# Side-chain replacements in a nanobody designed against an algal Rieske protein

The target is a Rieske domain-containing protein from Chlorophyta: MIAIAATRPALVRPQRRNSVRIQAAWTPTGVKDHEIGAAAGKKVVEIGGQRILLAAVGEEIKAVSNKCSHLGLPLVGKTPVFQAEVANGCVTCPAHGTKFDLTTGQPVGEWCPKMPNLPLIGKIGDTPKPLPTFEARIAESGEIEVNV

The starting nanobody, numbered sequentially rather than by an antibody scheme: QVQLQESGGGLVMTGGSLRLSCAVSGRTLSTLDMAWFRQAPGKEREFVSGMNWKGDRTYSADSVKDRFTISRDKTKNTVYLQMNSLKPEDTAVYYCAASEEKVFLGLSRPEVLDYWGQGTQVTVSS

Predicted structure:
């Protein structure tokens, strides 16, 4: 005699987005805001293995991934060829010219305009993707903190 | 409307000091972010030092940060650049510049500056 117990899996209630979230932490960067100004308005820091571009916009600091969302090349690197332009609240990737709004991370203008449009294949990476952003603040000491 | 007039340039020996002045008219200093730039012959204009509109925050290019100090006198509506331990590499035309917008952390980029003075020559000899 085989007894088969029918059990219903426990119902998983969806978590409320407004009441529970994974908490990020405000992390000191070791960089003061005036150091960004003196470095032509941009500087890369590493936090938890993540390379983050700090960019000056007016009196604020914006924080974005230093990894361009087009093909993953650095926005700002150690060589002169990896020096993204920061202007008008945007950053322009030096590799293929993709521009991102530093506040929202959204693409601005034409996607990867310098990428060749190859016959039959088209542009490699021709799907627009936002650049990850992080909250940043300037502490009373002038030190930049990022919420990662 | 805003006018900037630099003065205080001249010839100085290596290791010497100069103080540049920038007289501001048309607006009070409390409404302007201010910067000093310089341009050596055949080179691009480069940032030297900047000050916010409140006058309580400043920064300078790495090449001069231990030798040059920006300051101001609100009663004279004048901005200063104190230059110490001068080197031949400091030889340039020095420009005062201003922005009506609050762009303090962007002052190292000349395109954010709305107003420019005529410049004053600084020559540092060996």
């Amino acid at each position: 005699m085989i007894a088969i117990a029918a059990t219903r899996p426990a119902l998983v209630r969806p978590q409320r987005r407004n009441s529970v979230r994974i908490q990020a932490a405000w992390t000191p960067t070791g960089v003061k805001d005036h150091e960004i100004g003196a470095a032509a308005g941009k500087k890369v820091v590493e936090i938890g293995g993540q390379r983050i571009l700090l960019a000056a916009v007016g009196e604020e600091i914006k924080a974005v991934s230093n990894k361009c969302s087009h093909l993953g090349l650095p926005l700002v690197g150690k060589t002169p060829v990896f020096q993204a332009e920061v202007a008008n609240g945007c950053v322009t990737c030096p590799a293929h010219g993709t521009k991102f709004d530093l506040t929202t991370g959204q693409p601005v203008g034409e996607w990867c305009p310098k990428m060749p449009n190859l016959p039959l294949i088209g542009k490699i990476g021709d799907t627009p993707k936002p650049l990850p952003t992080f909250e940043a603040r300037i502490a009373e000491s002038g030190e930049i903190e990022v919420n990662v | 409307q805003v006018q900037l007039q630099e003065s205080g340039g001249g010839l100085v020996m290596t290791g010497g000091s100069l103080r540049l002045s920038c007289a501001v008219s048309g607006r009070t200093l409390s409404t302007l972010d201010m910067a000093w730039f310089r341009q050596a012959p055949g080179k691009e204009r480069e940032f030297v030092s900047g000050m916010n509109w409140k006058g309580d925050r400043t920064y300078s290019a790495d090449s001069v940060k231990d030798r040059f100090t920006i300051s101001r006198d609100k009663t004279k509506n004048t901005v200063y650049l104190q230059m110490n331990s001068l080197k031949p590499e400091d030889t340039a035309v020095y420009y005062c510049a201003a922005s009506e917008e609050k762009v303090f952390l962007g002052l190292s980029r000349p395109e954010v500056l709305d107003y420019w003075g005529q410049g004053t020559q600084v020559t540092v000899s060996s």

All structures and binding effects here are computed estimates that only experiments could confirm.

## W53N + R109F

What happens with a smaller residue in CDR2 and an aromatic one in CDR3?

Prediction: The modelled interaction gets stronger, and this candidate becomes the baseline. Asn53 gives up Trp53's hydrogen bond to target Glu59. Where Arg109 hydrogen-bonded to the backbone of target Val86, Phe109 rests against Gly41, Ala56 and Val86, a nonpolar patch that plausibly suits a ring. Binder Gly106 also gains a backbone hydrogen bond with target Gly58. Neither replacement can be credited alone.

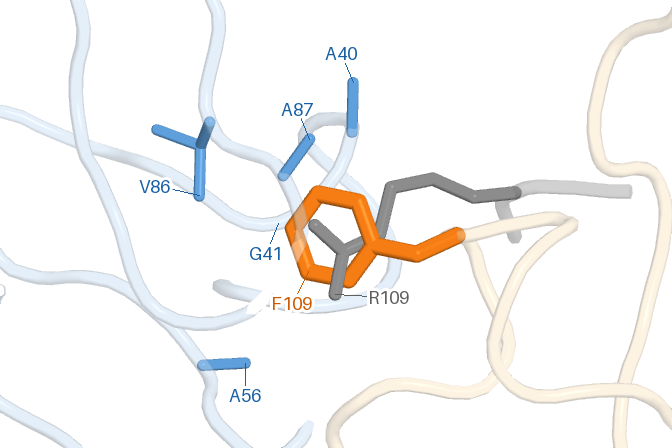
R109F near target Gly41, Ala56 and Val86, with the old side chain gray, the new one orange and the target blue. In every panel, a dashed line is a polar contact in that particular model; the discussion ignores those that don't recur across predictions.

## K102N + V103R

Can CDR3's positive charge move one position along?

Prediction: The candidate falls far behind in the prediction. Lys102 lay against target Glu59, while Val103 only grazed Gly58 and Glu59. No reliable binding arrangement emerges, so a poorly placed charge is only one possible explanation.

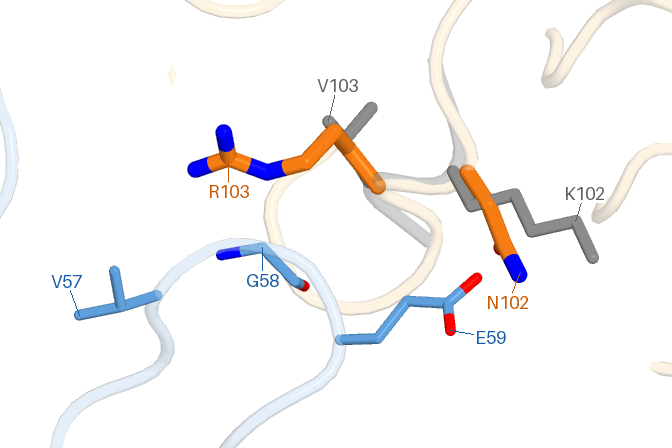
K102N + V103R, overlaid on the baseline pose, near target Gly58 and Glu59.

## Y59Q + S108N

How do amides fare in CDR2 and CDR3?

Prediction: A much weaker binder is expected. Tyr59 covered the target's helical His34, Gly37 and Ala38, while Ser108 touched Ala40 and hydrogen-bonded to Gly41's backbone. Placement becomes uncertain, perhaps because glutamine lacks a flat ring and asparagine needs more room than serine.

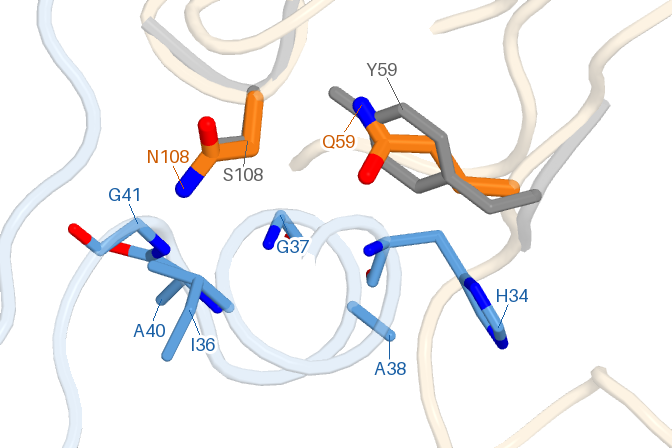
Y59Q + S108N, overlaid on the baseline pose, near target His34, Gly37 and Gly41.

## L105S + S108D + F109D

What if CDR3 becomes more polar and acidic?

Prediction: It underperforms badly in silico, with no dependable pose. Leu105 nestled against target Asp33, Glu59 and Ile61, its backbone bonded to Gly58. Removing its hydrophobic bulk and Phe109's may cost packing, while two aspartates would be expensive to bury near target Ala40 and Gly41.

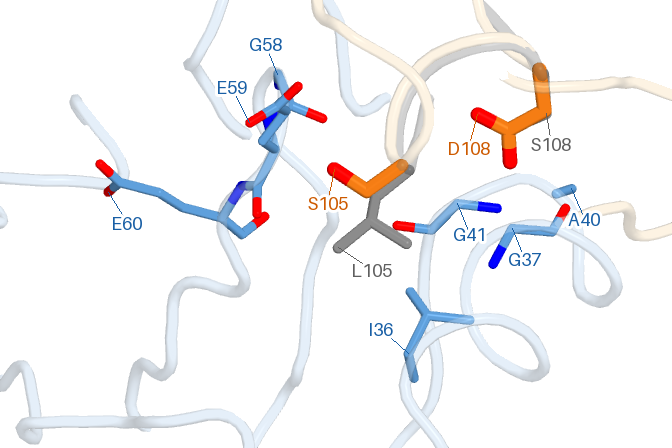
L105S + S108D, overlaid on the baseline pose, near target Gly41 and Glu59.

## Y59L

Can leucine stand in for this CDR2 tyrosine?

Prediction: The modelled interaction gets much weaker. Tyr59's contacts with target His34, Gly37 and Ala38 give way to an uncertain placement, suggesting that hydrophobicity alone is insufficient on this helix.

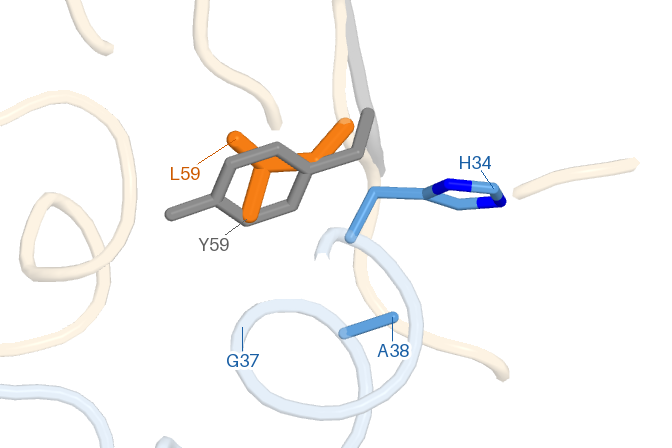
Y59L, overlaid on the baseline pose, near target His34, Gly37 and Ala38.

## Y59F

What about keeping the ring and removing only its hydroxyl?

Prediction: This candidate is far inferior by the score. Phenylalanine could in principle cover the same helix, yet no convincing complex forms. The hydroxyl seems to matter, although Tyr59's packing contacts do not explain why.

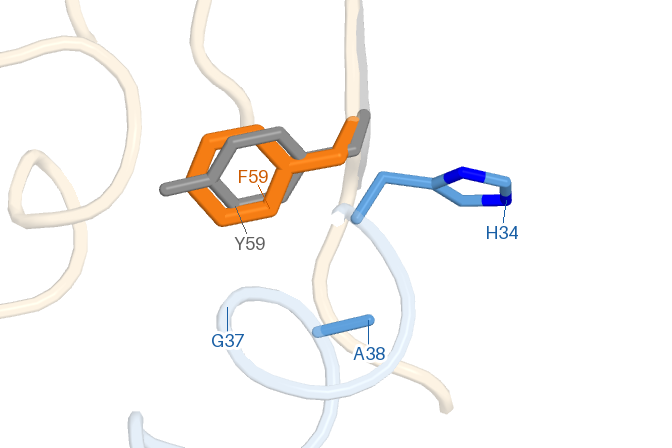
Y59F, overlaid on the baseline pose, near target His34, Gly37 and Ala38.

## S108Y

How does a large aromatic fare at this CDR3 position?

Prediction: It comes out far behind, without a trustworthy pose. Ser108 sat close enough to target Ala40 and Gly41 to bond with the backbone, and tyrosine is probably too bulky for that approach.

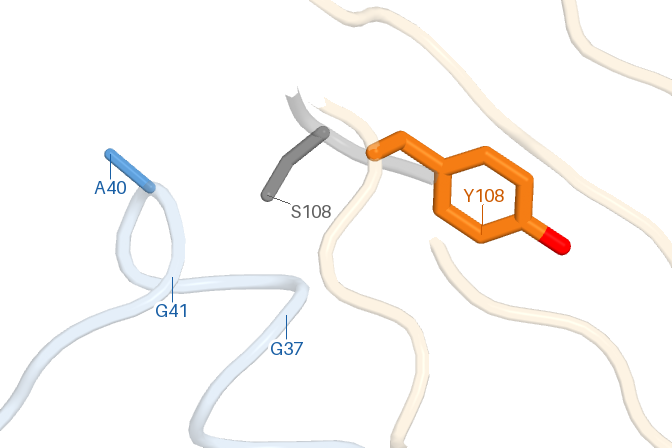
S108Y, overlaid on the baseline pose, near target Ala40 and Gly41.

## G106D + E111D

What do two aspartates do in CDR3?

Prediction: The candidate is expected to be a far weaker binder. Gly106 bonded backbone to backbone with target Gly58, while Glu111 touched Ala87 and hydrogen-bonded to Asn88's backbone. The pose is now unresolved. Aspartate might strain the loop at 106 or fall short at 111.

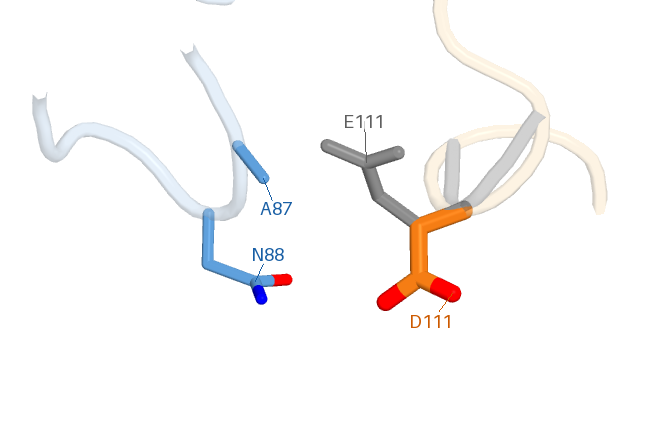
E111D, overlaid on the baseline pose, near target Ala87 and Asn88.

## K102R + V103N + E111Y

How does CDR3 respond to a different base, an amide and a ring?

Prediction: The modelled interaction weakens sharply, leaving no clear placement. Arginine preserves the positive charge that lay beside target Glu59, but Asn103 changes a marginal contact and Tyr111 removes the glutamate that reached Asn88. Any of the three could be responsible.

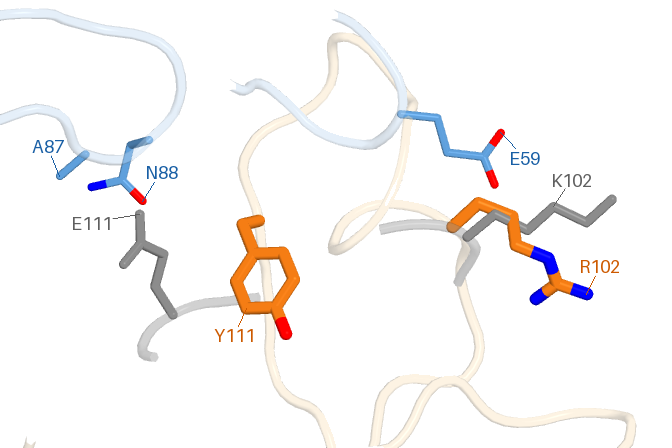
E111Y + K102R, overlaid on the baseline pose, near target Glu59, Ala87 and Asn88.

## R57H + V103H

What if CDR2 and CDR3 each receive a histidine?

Prediction: This pair is greatly inferior by the score. Arg57 formed a salt bridge with target Asp33, which a shorter, mostly neutral histidine is unlikely to reproduce. With no credible pose, the effect of replacing the peripheral Val103 remains unclear.

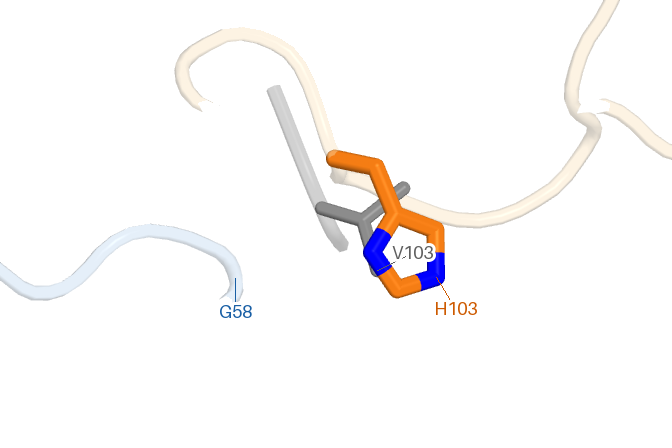
V103H near target Gly58.

## G106E

What happens when this CDR3 glycine becomes glutamate?

Prediction: The candidate outperforms the baseline in silico and replaces it. Gly106 offered only a backbone hydrogen bond. Glu106 still bonds to target Gly58's backbone and also lies along Ala56, Val57 and Gly58, so its long side chain probably adds useful packing. Binder Leu105 picks up target Glu60, while Phe109 leaves Ala56.

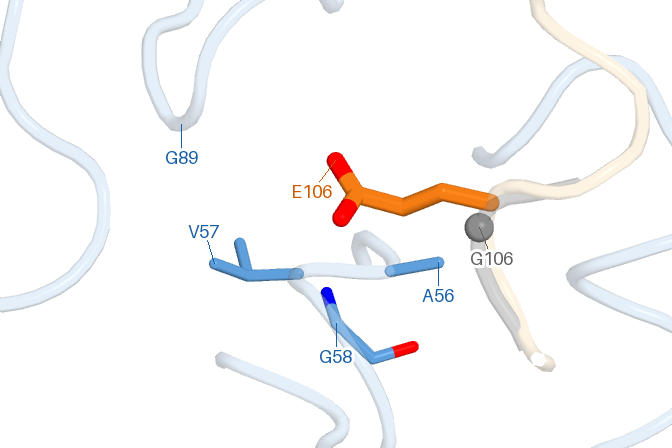
G106E near target Ala56, Val57 and Gly58.

## N53W + K102P

How does restoring CDR2's tryptophan combine with a proline in CDR3?

Prediction: A far weaker binder is expected, and its position is uncertain. Asn53 had no lasting target contact, while Lys102 adjoined target Glu59. Tryptophan adds bulk as proline removes charge and restricts the backbone, and this candidate cannot separate those effects.

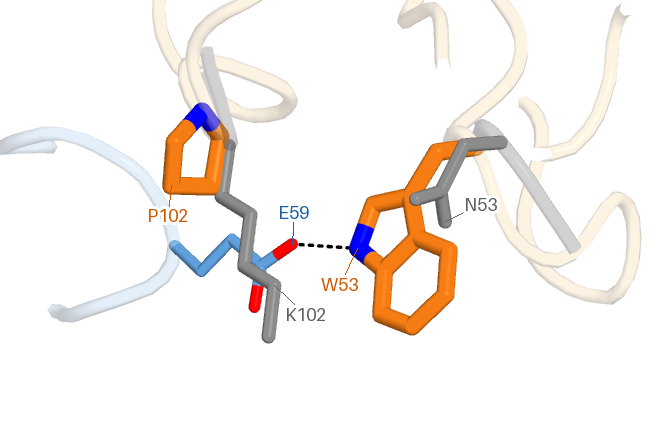
K102P + N53W near target Glu59.

## V103L + F104M

Can two hydrophobic CDR3 residues be exchanged for others?

Prediction: The candidate lands well behind, with no settled pose. Val103 merely brushed target Gly58, and Phe104 brushed Gly58 and Glu59. Such light contacts do not explain the loss, though these residues may help shape the loop.

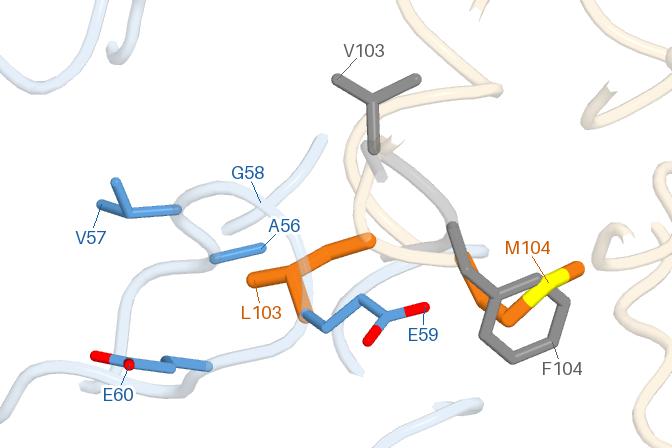
V103L + F104M, overlaid on the baseline pose, near target Gly58 and Glu59.

## R57N + E111F

What follows from neutralizing one charge each in CDR2 and CDR3?

Prediction: It underperforms by a wide margin and cannot be placed reliably. Asparagine cannot make Arg57's salt bridge to target Asp33. Glu111 only skims target Ala87 in this baseline, so the missing bridge is the likelier, though unproven, cause.

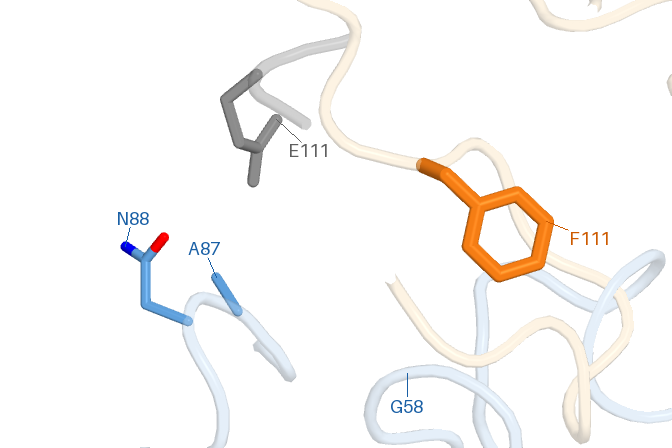
E111F, overlaid on the baseline pose, near target Ala87 and Asn88.

## F104Y + L105W + F109A

What if bulk shifts toward the middle of CDR3?

Prediction: The modelled interaction gets far weaker, with no convincing arrangement. Tryptophan may overcrowd Leu105's site among target Asp33, Glu59, Glu60 and Ile61, while alanine offers little to replace Phe109 against Ala40 and Gly41. Tyr104 adds a hydroxyl at a marginal contact.

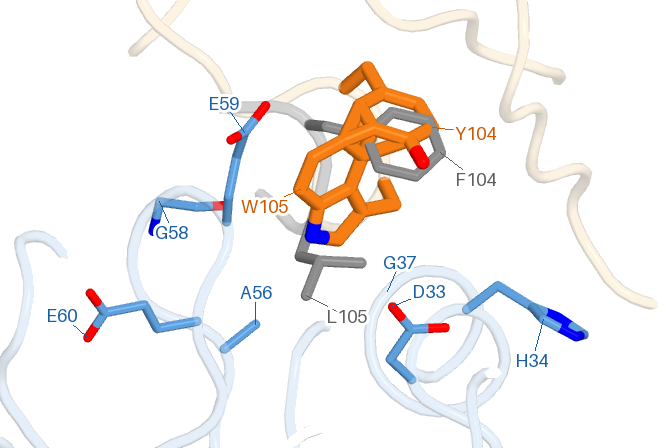
L105W + F104Y, overlaid on the baseline pose, near target Asp33, Gly58 and Glu59.

## Y59W + F104W

How do larger rings fare in CDR2 and CDR3?

Prediction: This candidate is far inferior by the score. Trp59 still covers target His34, Gly37 and Ala38, and Trp104 presses more fully on Glu59. Binder Asp33 in CDR1 even loses its unfavorable proximity to target Glu59. These contacts leave the decline unexplained.

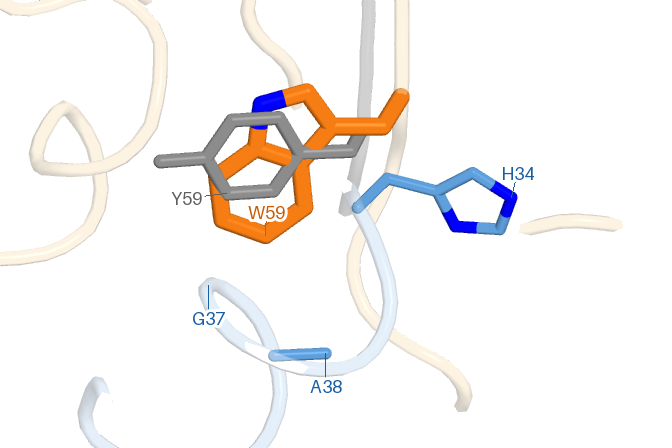
Y59W near target His34, Gly37 and Ala38.

## V103Y + S108N

What about enlarging two small CDR3 residues?

Prediction: A much weaker binder is expected, with its pose in doubt. Val103 hardly reached target Gly58, but Ser108 hydrogen-bonded to Gly37's backbone in this baseline. Crowding at 108 would fit the earlier results, although Tyr103 may contribute.

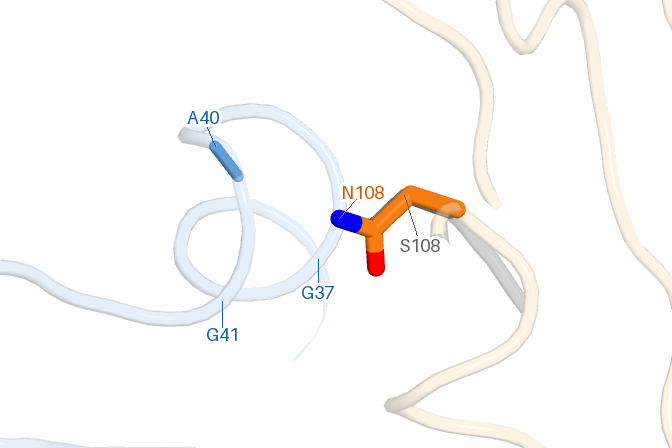
S108N near target Gly37, Ala40 and Gly41.

## T58S + K102P + F109K

How does a CDR2 serine combine with proline and lysine in CDR3?

Prediction: The candidate comes out ahead and becomes the baseline. Binder residue 58 has no persistent target contact before or after. Pro102 packs against target Glu59 as lysine did, so positive charge appears dispensable there. Lys109 keeps Phe109's contact with target Ala40 and trades Gly41 for a hydrogen bond to Val86's backbone, a natural partner for its amine. Binder Leu105 loses target Glu60. No single replacement is isolated.

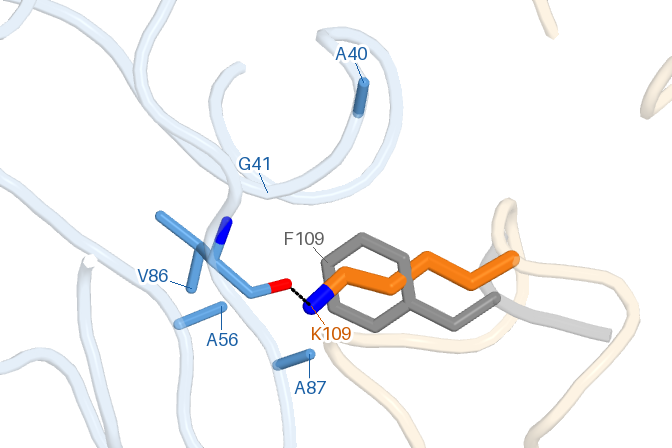
F109K near target Ala40, Gly41 and Val86.

## The resulting design

The best design carries W53N + T58S + K102P + G106E + R109K: QVQLQESGGGLVMTGGSLRLSCAVSGRTLSTLDMAWFRQAPGKEREFVSGMNNKGDRSYSADSVKDRFTISRDKTKNTVYLQMNSLKPEDTAVYYCAASEEPVFLELSKPEVLDYWGQGTQVTVSS

It is predicted to be a far stronger binder than the starting nanobody, with moderate confidence in the interface.

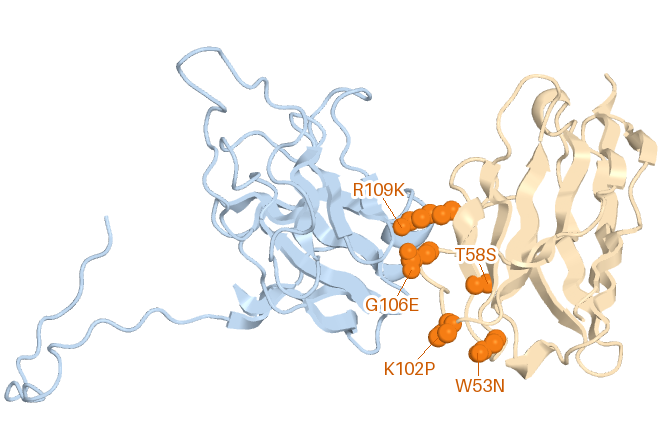
The final complex, with the target pale blue, the binder pale orange and replaced side chains as orange spheres.

## What this target wants

On CDR2, the predictions favor Tyr59 against the target's His34, Gly37 and Ala38, and a long, positive Arg57 paired with target Asp33. On CDR3, they favor a medium-sized hydrophobic Leu105 against target Ile61, a long Glu106 along Ala56 to Gly58, and a small hydrogen-bonding Ser108 near Gly37. Glutamate at 106 is the only gain traced to one replacement.

Binder position 109 accommodates an aromatic ring or a long basic side chain reaching toward target Val86. Position 102 can take lysine or, in some combinations, proline.

The predictions argue against replacing Tyr59, even with phenylalanine, and against a bulky residue at 108. With less certainty, because the replacements came in groups, they also discourage removing Arg57's charge, resizing Leu105, adding aspartates to CDR3, or altering Val103, Phe104 and Glu111 despite their light contacts.